Nanobody replacements against a Paenibacillus KTSC domain-containing protein

The target, a KTSC domain-containing protein from Paenibacillus or one domain of it: MIKSTRYCNLITEGRNTMDHEDRAAIQKIFVKGKARHEIRFAWYKNKNGKYYFQARPLDLTESDLLSVFASALKNEVFSPEFIRDLKNML

The starting binder, a nanobody: QVQLVESGGGLVQAGGSLRLSCAASGFTFSTAEMAWYRQAPGKEREWVAAIYSVNDFKRYADSVKGRFTISRDNAKNTVYLQMNSLKPEDTAVYYCNVEIRITPEVLEEYWGQGTQVTVSA

Co-folded model of the target and the binder:
Amino acid sequence: MIKSTRYCNLITEGRNTMDHEDRAAIQKIFVKGKARHEIRFAWYKNKNGKYYFQARPLDLTESDLLSVFASALKNEVFSPEFIRDLKNML
Amino acid sequence: QVQLVESGGGLVQAGGSLRLSCAASGFTFSTAEMAWYRQAPGKEREWVAAIYSVNDFKRYADSVKGRFTISRDNAKNTVYLQMNSLKPEDTAVYYCNVEIRITPEVLEEYWGQGTQVTVSA
């Protein structure tokens, strides 16, 4: 199942469903102009029972994302509890 | 057509237990993230618990942690909320919720009709 815009195909995603009005998503997209997959961090705002995509998401390759995580881990951006819980999902 | 039907509410004394069920249809249940919300008289609807598709990862509002457990049965397309050690402040209409992707740019939320939970002192 593929959903498409002029820029990309949305392949799959994960979203939060917690106590926020907005939704954050990590998405796998295929970027048509670049002919490659990228990871998108997207944000949607609720209006009248629907969530609408907000412009200027962050899109990057998995390679760049790993580099960002490596630096973030070195600089202790994430709490030890977060790291433990994330590791347990794997 | 997405349908969510809650059941299992009722009147119970403080300290008691209830199990709510939400029967779902009209979407791919096994990959959906689902949540329970509640709304007490005169208050805003509030999130209670969520269950994610990956390893059935679960999250709870602070007010219910340790007392409520969310779970699901993919074979029955049903989400459950086990409510233990109930308090009068848990009195509310409880709603099941799912969000369905319509397009890459639009999600639509769906709600059940709700089931009343009343906890007497």

Numbering runs sequentially along each chain, with no antibody scheme. The site lies mostly on the target's strands. The binder's CDR3 pairs backbone to backbone with target G49, Y51 and F53, and reaches target K3 to T5, L10, E13, R15, R23 and Y44. CDR2 and the framework meet the target's T17 to D19 loop and its helical M89.

All structures and binding effects here are computed predictions, not laboratory measurements. Each trial makes replacements in the current lead, the best binder so far, and is judged against it.

Trial 1. May I ask whether E105L+L107I is bad news for predicted binding?

Result: No, neither good nor bad. Both CDR3 positions keep their backbone hydrogen bonds, and I107 touches target R15, Y44 and Y51 as leucine did. L105 adds contact with target T5 and binder E108 gains a salt bridge to target K50, while binder N55 loses its hydrogen bond to target M89. The starting design remains the current lead.

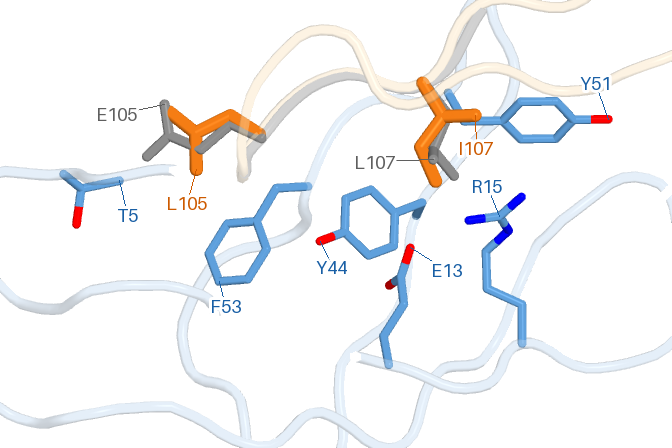
E105L+L107I near target T5, R15, Y51 and F53, with old side chains gray, new ones orange and target residues blue. In every panel, a dashed line is a polar contact in that particular model; only those that persist from model to model count as bonds in the text.

Trial 2. Consider L107I+E109P. Does it raise, lower or preserve predicted binding?

Result: Raises it. I107 keeps leucine's contacts. P109 gives up hydrogen bonds to target G49 and Y51 but still rests against both. Proline restricts the backbone and may steady this end of CDR3, though neither replacement is isolated. Both enter the current lead.

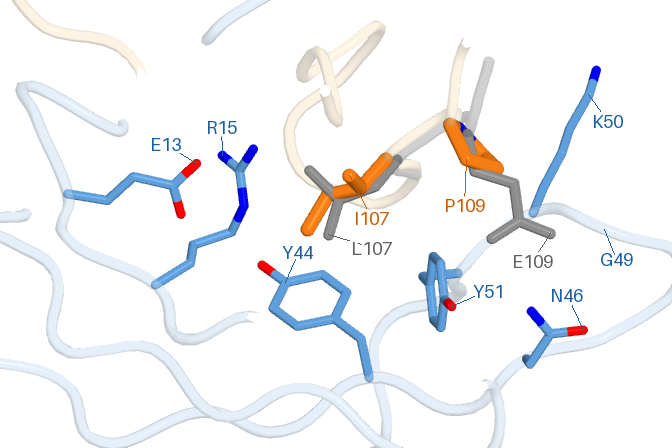
L107I+E109P beside target R15, Y44, G49 and Y51.

Trial 3. Say whether E105V+I107S+E108D raises predicted binding.

Result: It doesn't; it lowers it sharply. The binder can no longer be placed reliably. Trading I107, which lay against target R15, Y44 and Y51, for a small polar serine is a plausible cause, but the other CDR3 replacements may contribute.

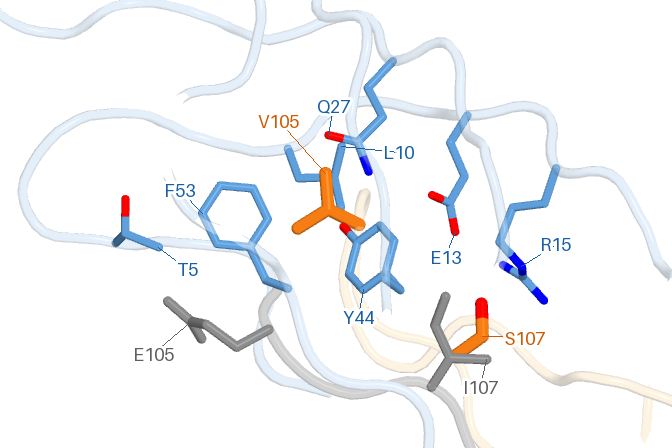
E105V+I107S laid onto the earlier pose, near target T5, R15, Y44 and F53.

Trial 4. Is F57W+R101Y+P104G bad news for modelled binding?

Result: Yes, very bad news. In CDR2, W57 still meets target M89. In CDR3, Y101 keeps the hydrogen bond to target Y44 but loses the salt bridge to E13. Where proline lay along target I2 to T5, G104 only grazes K3. Lost surface and a looser loop could both matter.

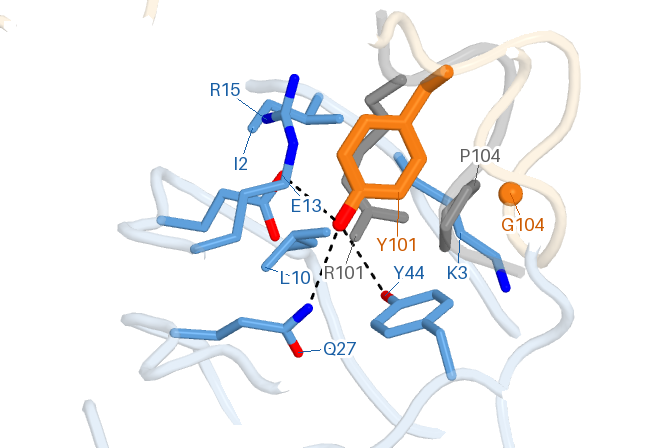
R101Y+P104G among target I2, K3, L10, E13 and Y44.

Trial 5. Consider F57W+E99K+R101V. Does predicted binding rise, fall or hold?

Result: It falls steeply, and no dependable binding geometry emerges. Binder E99 had a salt bridge with target R23 and sat near R15, so lysine there probably meets repulsion. Its share cannot be separated from those of the other replacements.

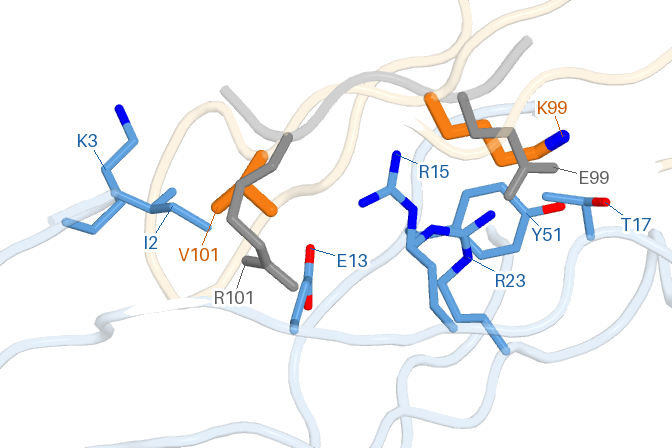
E99K+R101V with target E13, R15, R23 and Y51.

Trial 6. Say whether Y52L+R101W raises computed binding.

Result: It doesn't; it lowers it greatly, leaving the binder's placement uncertain. Leucine cannot make the side-chain hydrogen bond from CDR2's Y52 to the target T17 backbone, and tryptophan may be too bulky beside target L10, E13 and Y44. Neither explanation is tested alone.

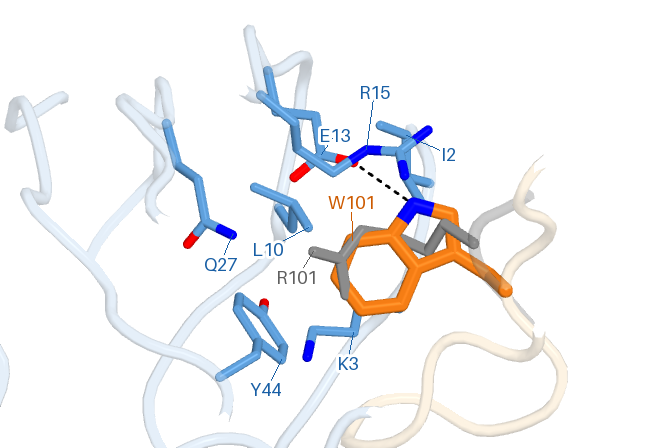
R101W with target L10, E13, R15 and Y44.

Trial 7. Is E105L on its own bad news for predicted binding?

Result: No, neither good nor bad. Leucine keeps glutamate's contact and backbone hydrogen bond with target F53, suggesting that the main chain does the work here. The current lead keeps E105.

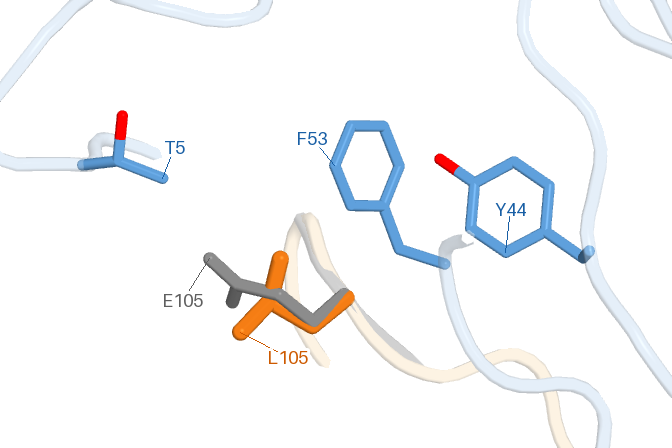
E105L beside target T5, Y44 and F53.

Trial 8. Consider I100F+R101K+V106W. Does it raise, lower or preserve modelled binding?

Result: Lowers it by a wide margin. The binder shifts on the target. F100 finds no lasting partner, K101 keeps the salt bridge to target E13 but leaves L10 and Y44, and W106 trades target Y52 for G49. Binder Y37 and E99 lose hydrogen bonds to target R23 and R15, respectively. Added bulk in CDR3 may drive the shift.

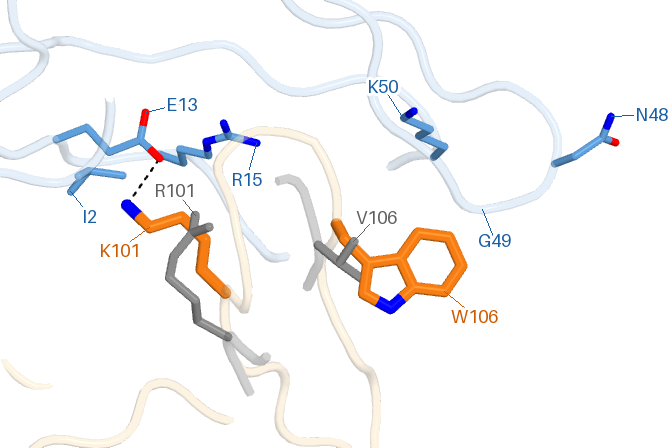
R101K+V106W near target E13, R15, G49 and K50, with the old binder laid onto the new pose.

Trial 9. Say whether I107V raises predicted binding.

Result: It doesn't; the prediction is flat. The shorter valine loses side-chain contact with target Y44 and Y51, but still touches R15 and keeps the backbone bond to Y51. A smaller hydrophobic residue apparently suffices. The current lead keeps I107.

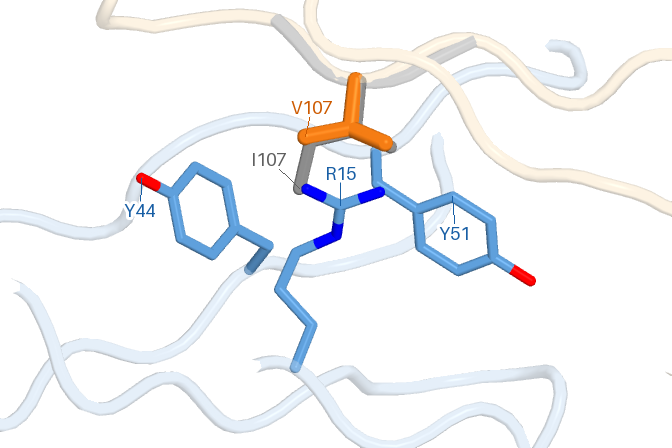
I107V beside target R15, Y44 and Y51.

Trial 10. May I ask whether R101L is bad news for predicted binding?

Result: No, it's good news. Leucine forfeits the salt bridge to target E13 and the hydrogen bond to Y44, yet still lies against both and against L10. It also removes a positive charge close to target R15. Nonpolar contact without that repulsion seems worth more than the polar bonds. R101L joins the current lead.

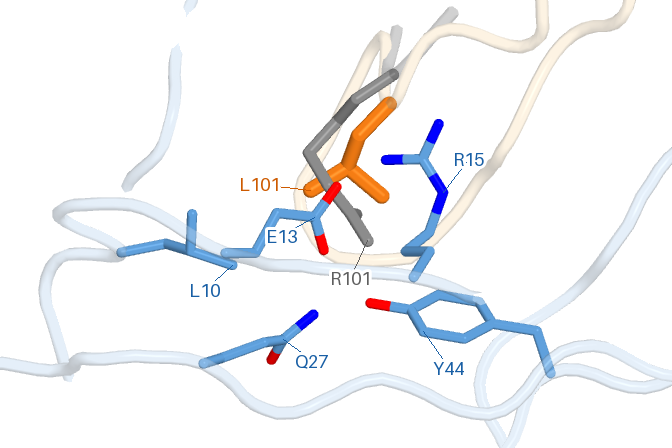
R101L among target L10, E13, R15 and Y44.

Trial 11. Consider I102Q+I107S. Does computed binding rise, fall or hold?

Result: It falls a long way. Binder I102 had no stable contact, and glutamine only brushes target K3. S107 keeps the backbone pairing and hydrogen bonds to target R15, but loses isoleucine's nonpolar contact with R15, R23, Y44 and Y51. That loss is the likelier cause, though it is not isolated.

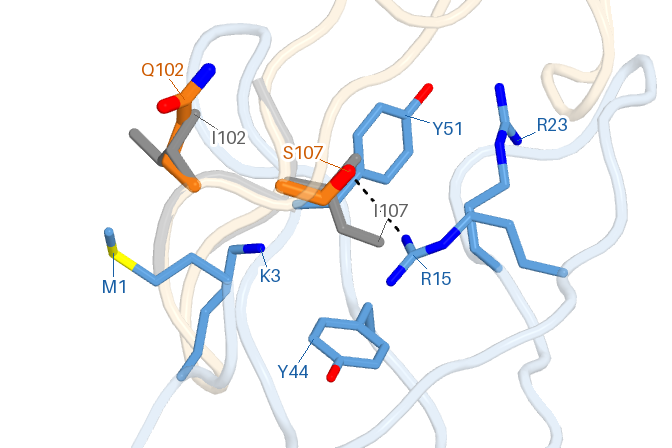
I102Q+I107S with target K3, R15, R23, Y44 and Y51.

Trial 12. Say whether A32K+E33W+V106L raises predicted binding.

Result: It does. In CDR1, E33 touched only target T17, whereas W33 spreads over N16, T17 and M18 and hydrogen bonds to the R15 backbone. L106 reaches target K50 as well as Y52, and K32 makes no lasting contact. Binder A35 now meets target M18, while binder Y52 loses its hold on that loop. Broader coverage probably explains the gain, and all three replacements enter the current lead.

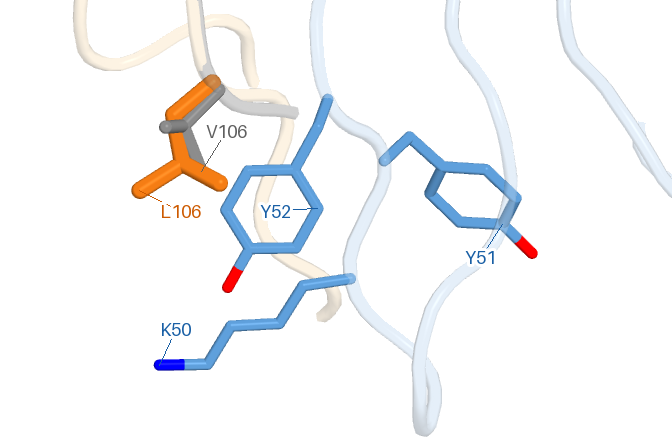
V106L beside target K50, Y51 and Y52.

Trial 13. Is W33D bad news for modelled binding?

Result: Yes, very bad news. Aspartate only skims target R15 and M18, losing the indole's hydrogen bond and its cover of N16 to M18. This single replacement shows that the current lead depends on W33, probably for its broad ring.

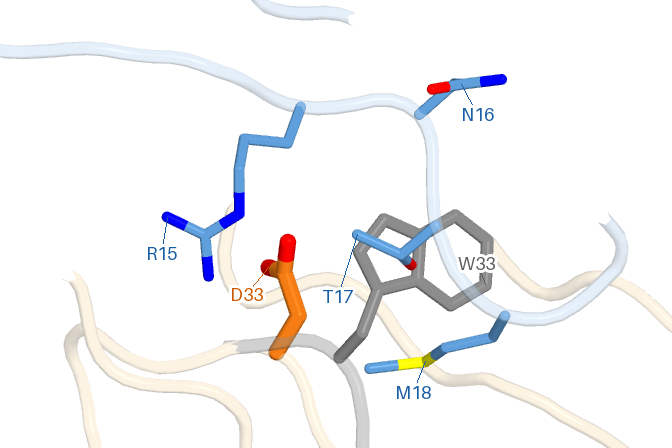
W33D beside target R15, N16, T17 and M18.

Trial 14. Consider V98N. Does it raise, lower or preserve predicted binding?

Result: Lowers it. Valine, at the base of CDR3, hardly reaches target M18, and asparagine has no steady partner. However, binder A35 loses target M18 and binder I107 loses target R23, so valine may support the residues that do make contact.

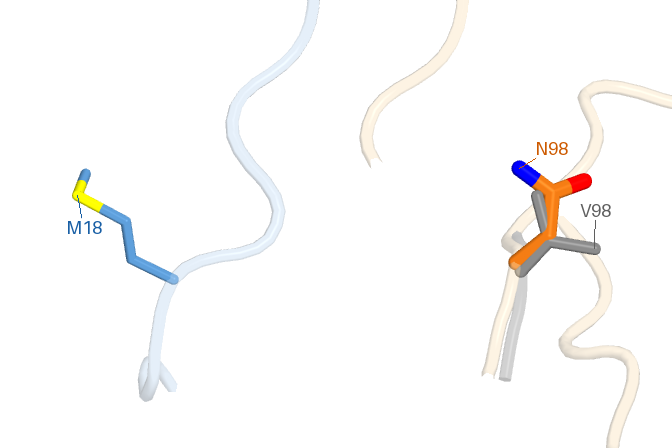
V98N near target M18.

Trial 15. Say whether A35P raises computed binding.

Result: It doesn't; it lowers it. Proline loses alanine's contact with target M18, and binder I107 parts from target R23. Lacking a backbone NH, proline may disturb the strand at the end of CDR1.

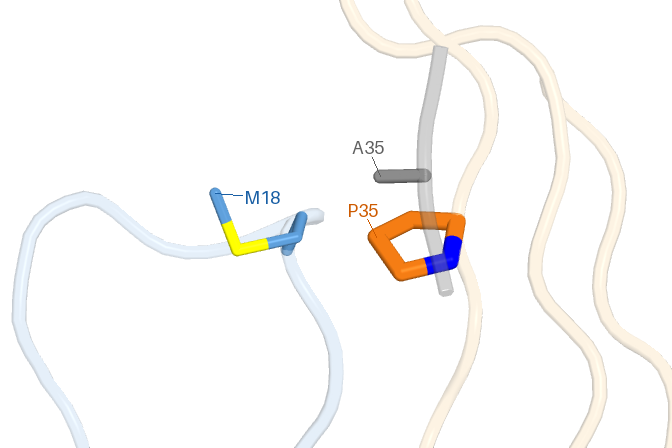
A35P near target M18.

Trial 16. Is P104N bad news for predicted binding?

Result: Yes, it's bad news. Asparagine stays against target K3 to T5, keeps the backbone bond to Y44 and adds a hydrogen bond to the S4 backbone, but loses L10. The new bond apparently does not repay the loss of proline's rigid, nonpolar ring.

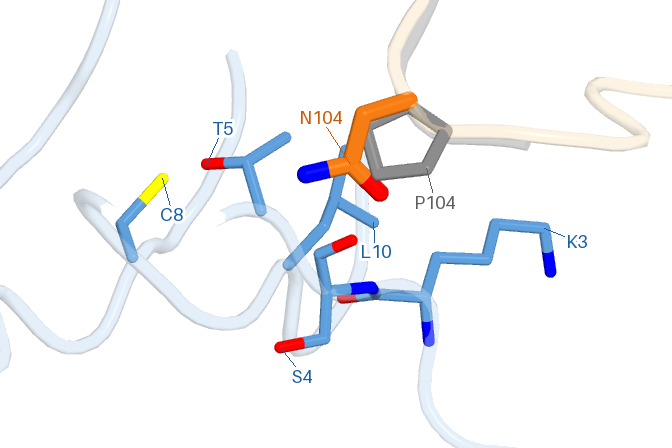
P104N beside target K3, S4, T5 and L10.

Trial 17. Consider E105S. Does it raise, lower or preserve modelled binding?

Result: Preserves it. Serine no longer leans on target F53 but keeps the backbone hydrogen bond to it, again suggesting that the side chain matters little. The current lead is unchanged.

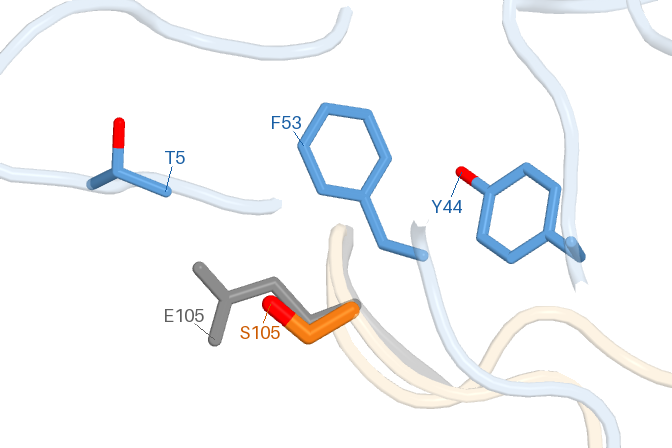
E105S beside target T5, Y44 and F53.

Trial 18. Say whether L106G raises predicted binding.

Result: It doesn't; it lowers it severely. Leucine lay against target K50 and Y52, while glycine makes only glancing contact with Y44 and Y51. Binder P104 and E105 also lose packing against target S4 and F53, respectively. Glycine probably both removes surface and loosens the paired strand.

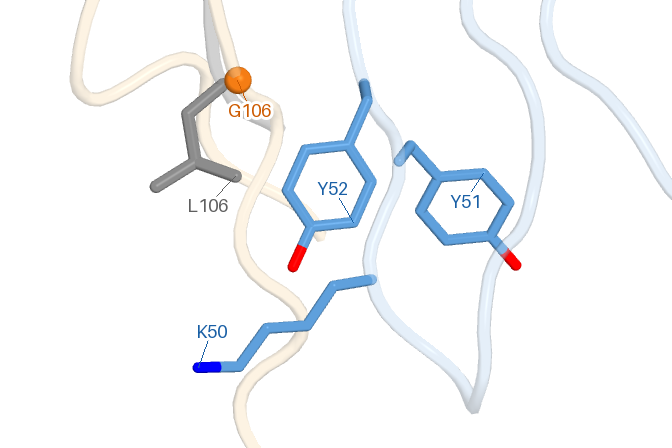
L106G beside target K50, Y51 and Y52.

Trial 19. Is N97S bad news for computed binding?

Result: No, neither good nor bad. At the start of CDR3, either residue scarcely reaches target M18, so there seems little to gain or lose. The current lead keeps N97.

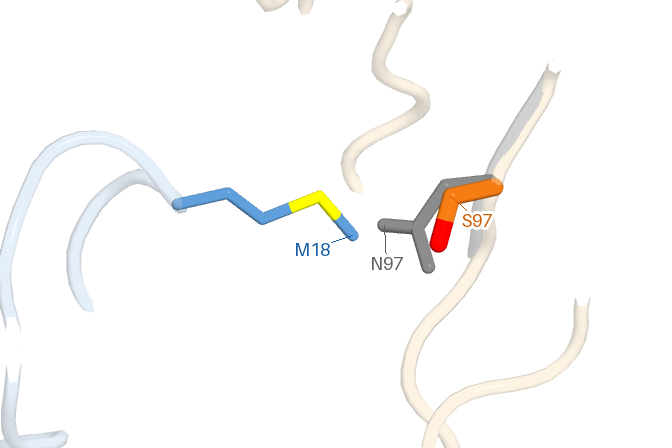
N97S near target M18.

The best design is that of trial 12, carrying A32K+E33W+R101L+V106L+L107I+E109P. It is predicted to bind far better than the start, with a confidently modelled interface.

Its sequence: QVQLVESGGGLVQAGGSLRLSCAASGFTFSTKWMAWYRQAPGKEREWVAAIYSVNDFKRYADSVKGRFTISRDNAKNTVYLQMNSLKPEDTAVYYCNVEILITPELIEPYWGQGTQVTVSA

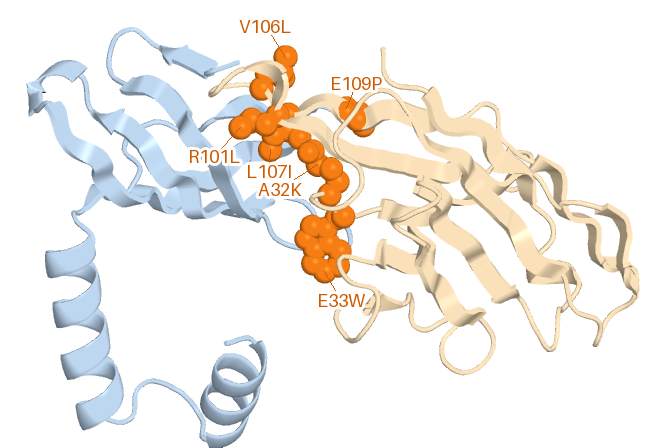
The final complex, with the target pale blue, the binder pale orange and side chains that differ from the start as orange spheres.

The predictions favor a binder whose CDR3 pairs with the backbone of target Y51 and F53 and surrounds that pairing with moderately sized nonpolar side chains. That means leucine at 101 against target L10, E13 and Y44, proline at 104 against target K3 to T5, leucine at 106 against target K50 and Y52, and isoleucine or a similar residue at 107 beside target R15. Proline suits 109, though it is never tested alone. Binder positions 105 and 97 tolerate the single replacements tried.

They also favor tryptophan at binder 33 over the target's N16 to M18 loop, with alanine at 35 and valine at 98 in support, and the best design retains E99 opposite target R23. The replacements to avoid are aspartate at 33, proline at 35, asparagine at 98 or 104, and glycine at 106. Lysine at 99, aromatic rings at 101, glycine at 104, tryptophan at 106 and serine at 107 also look unfavorable, though that evidence comes only from combined replacements.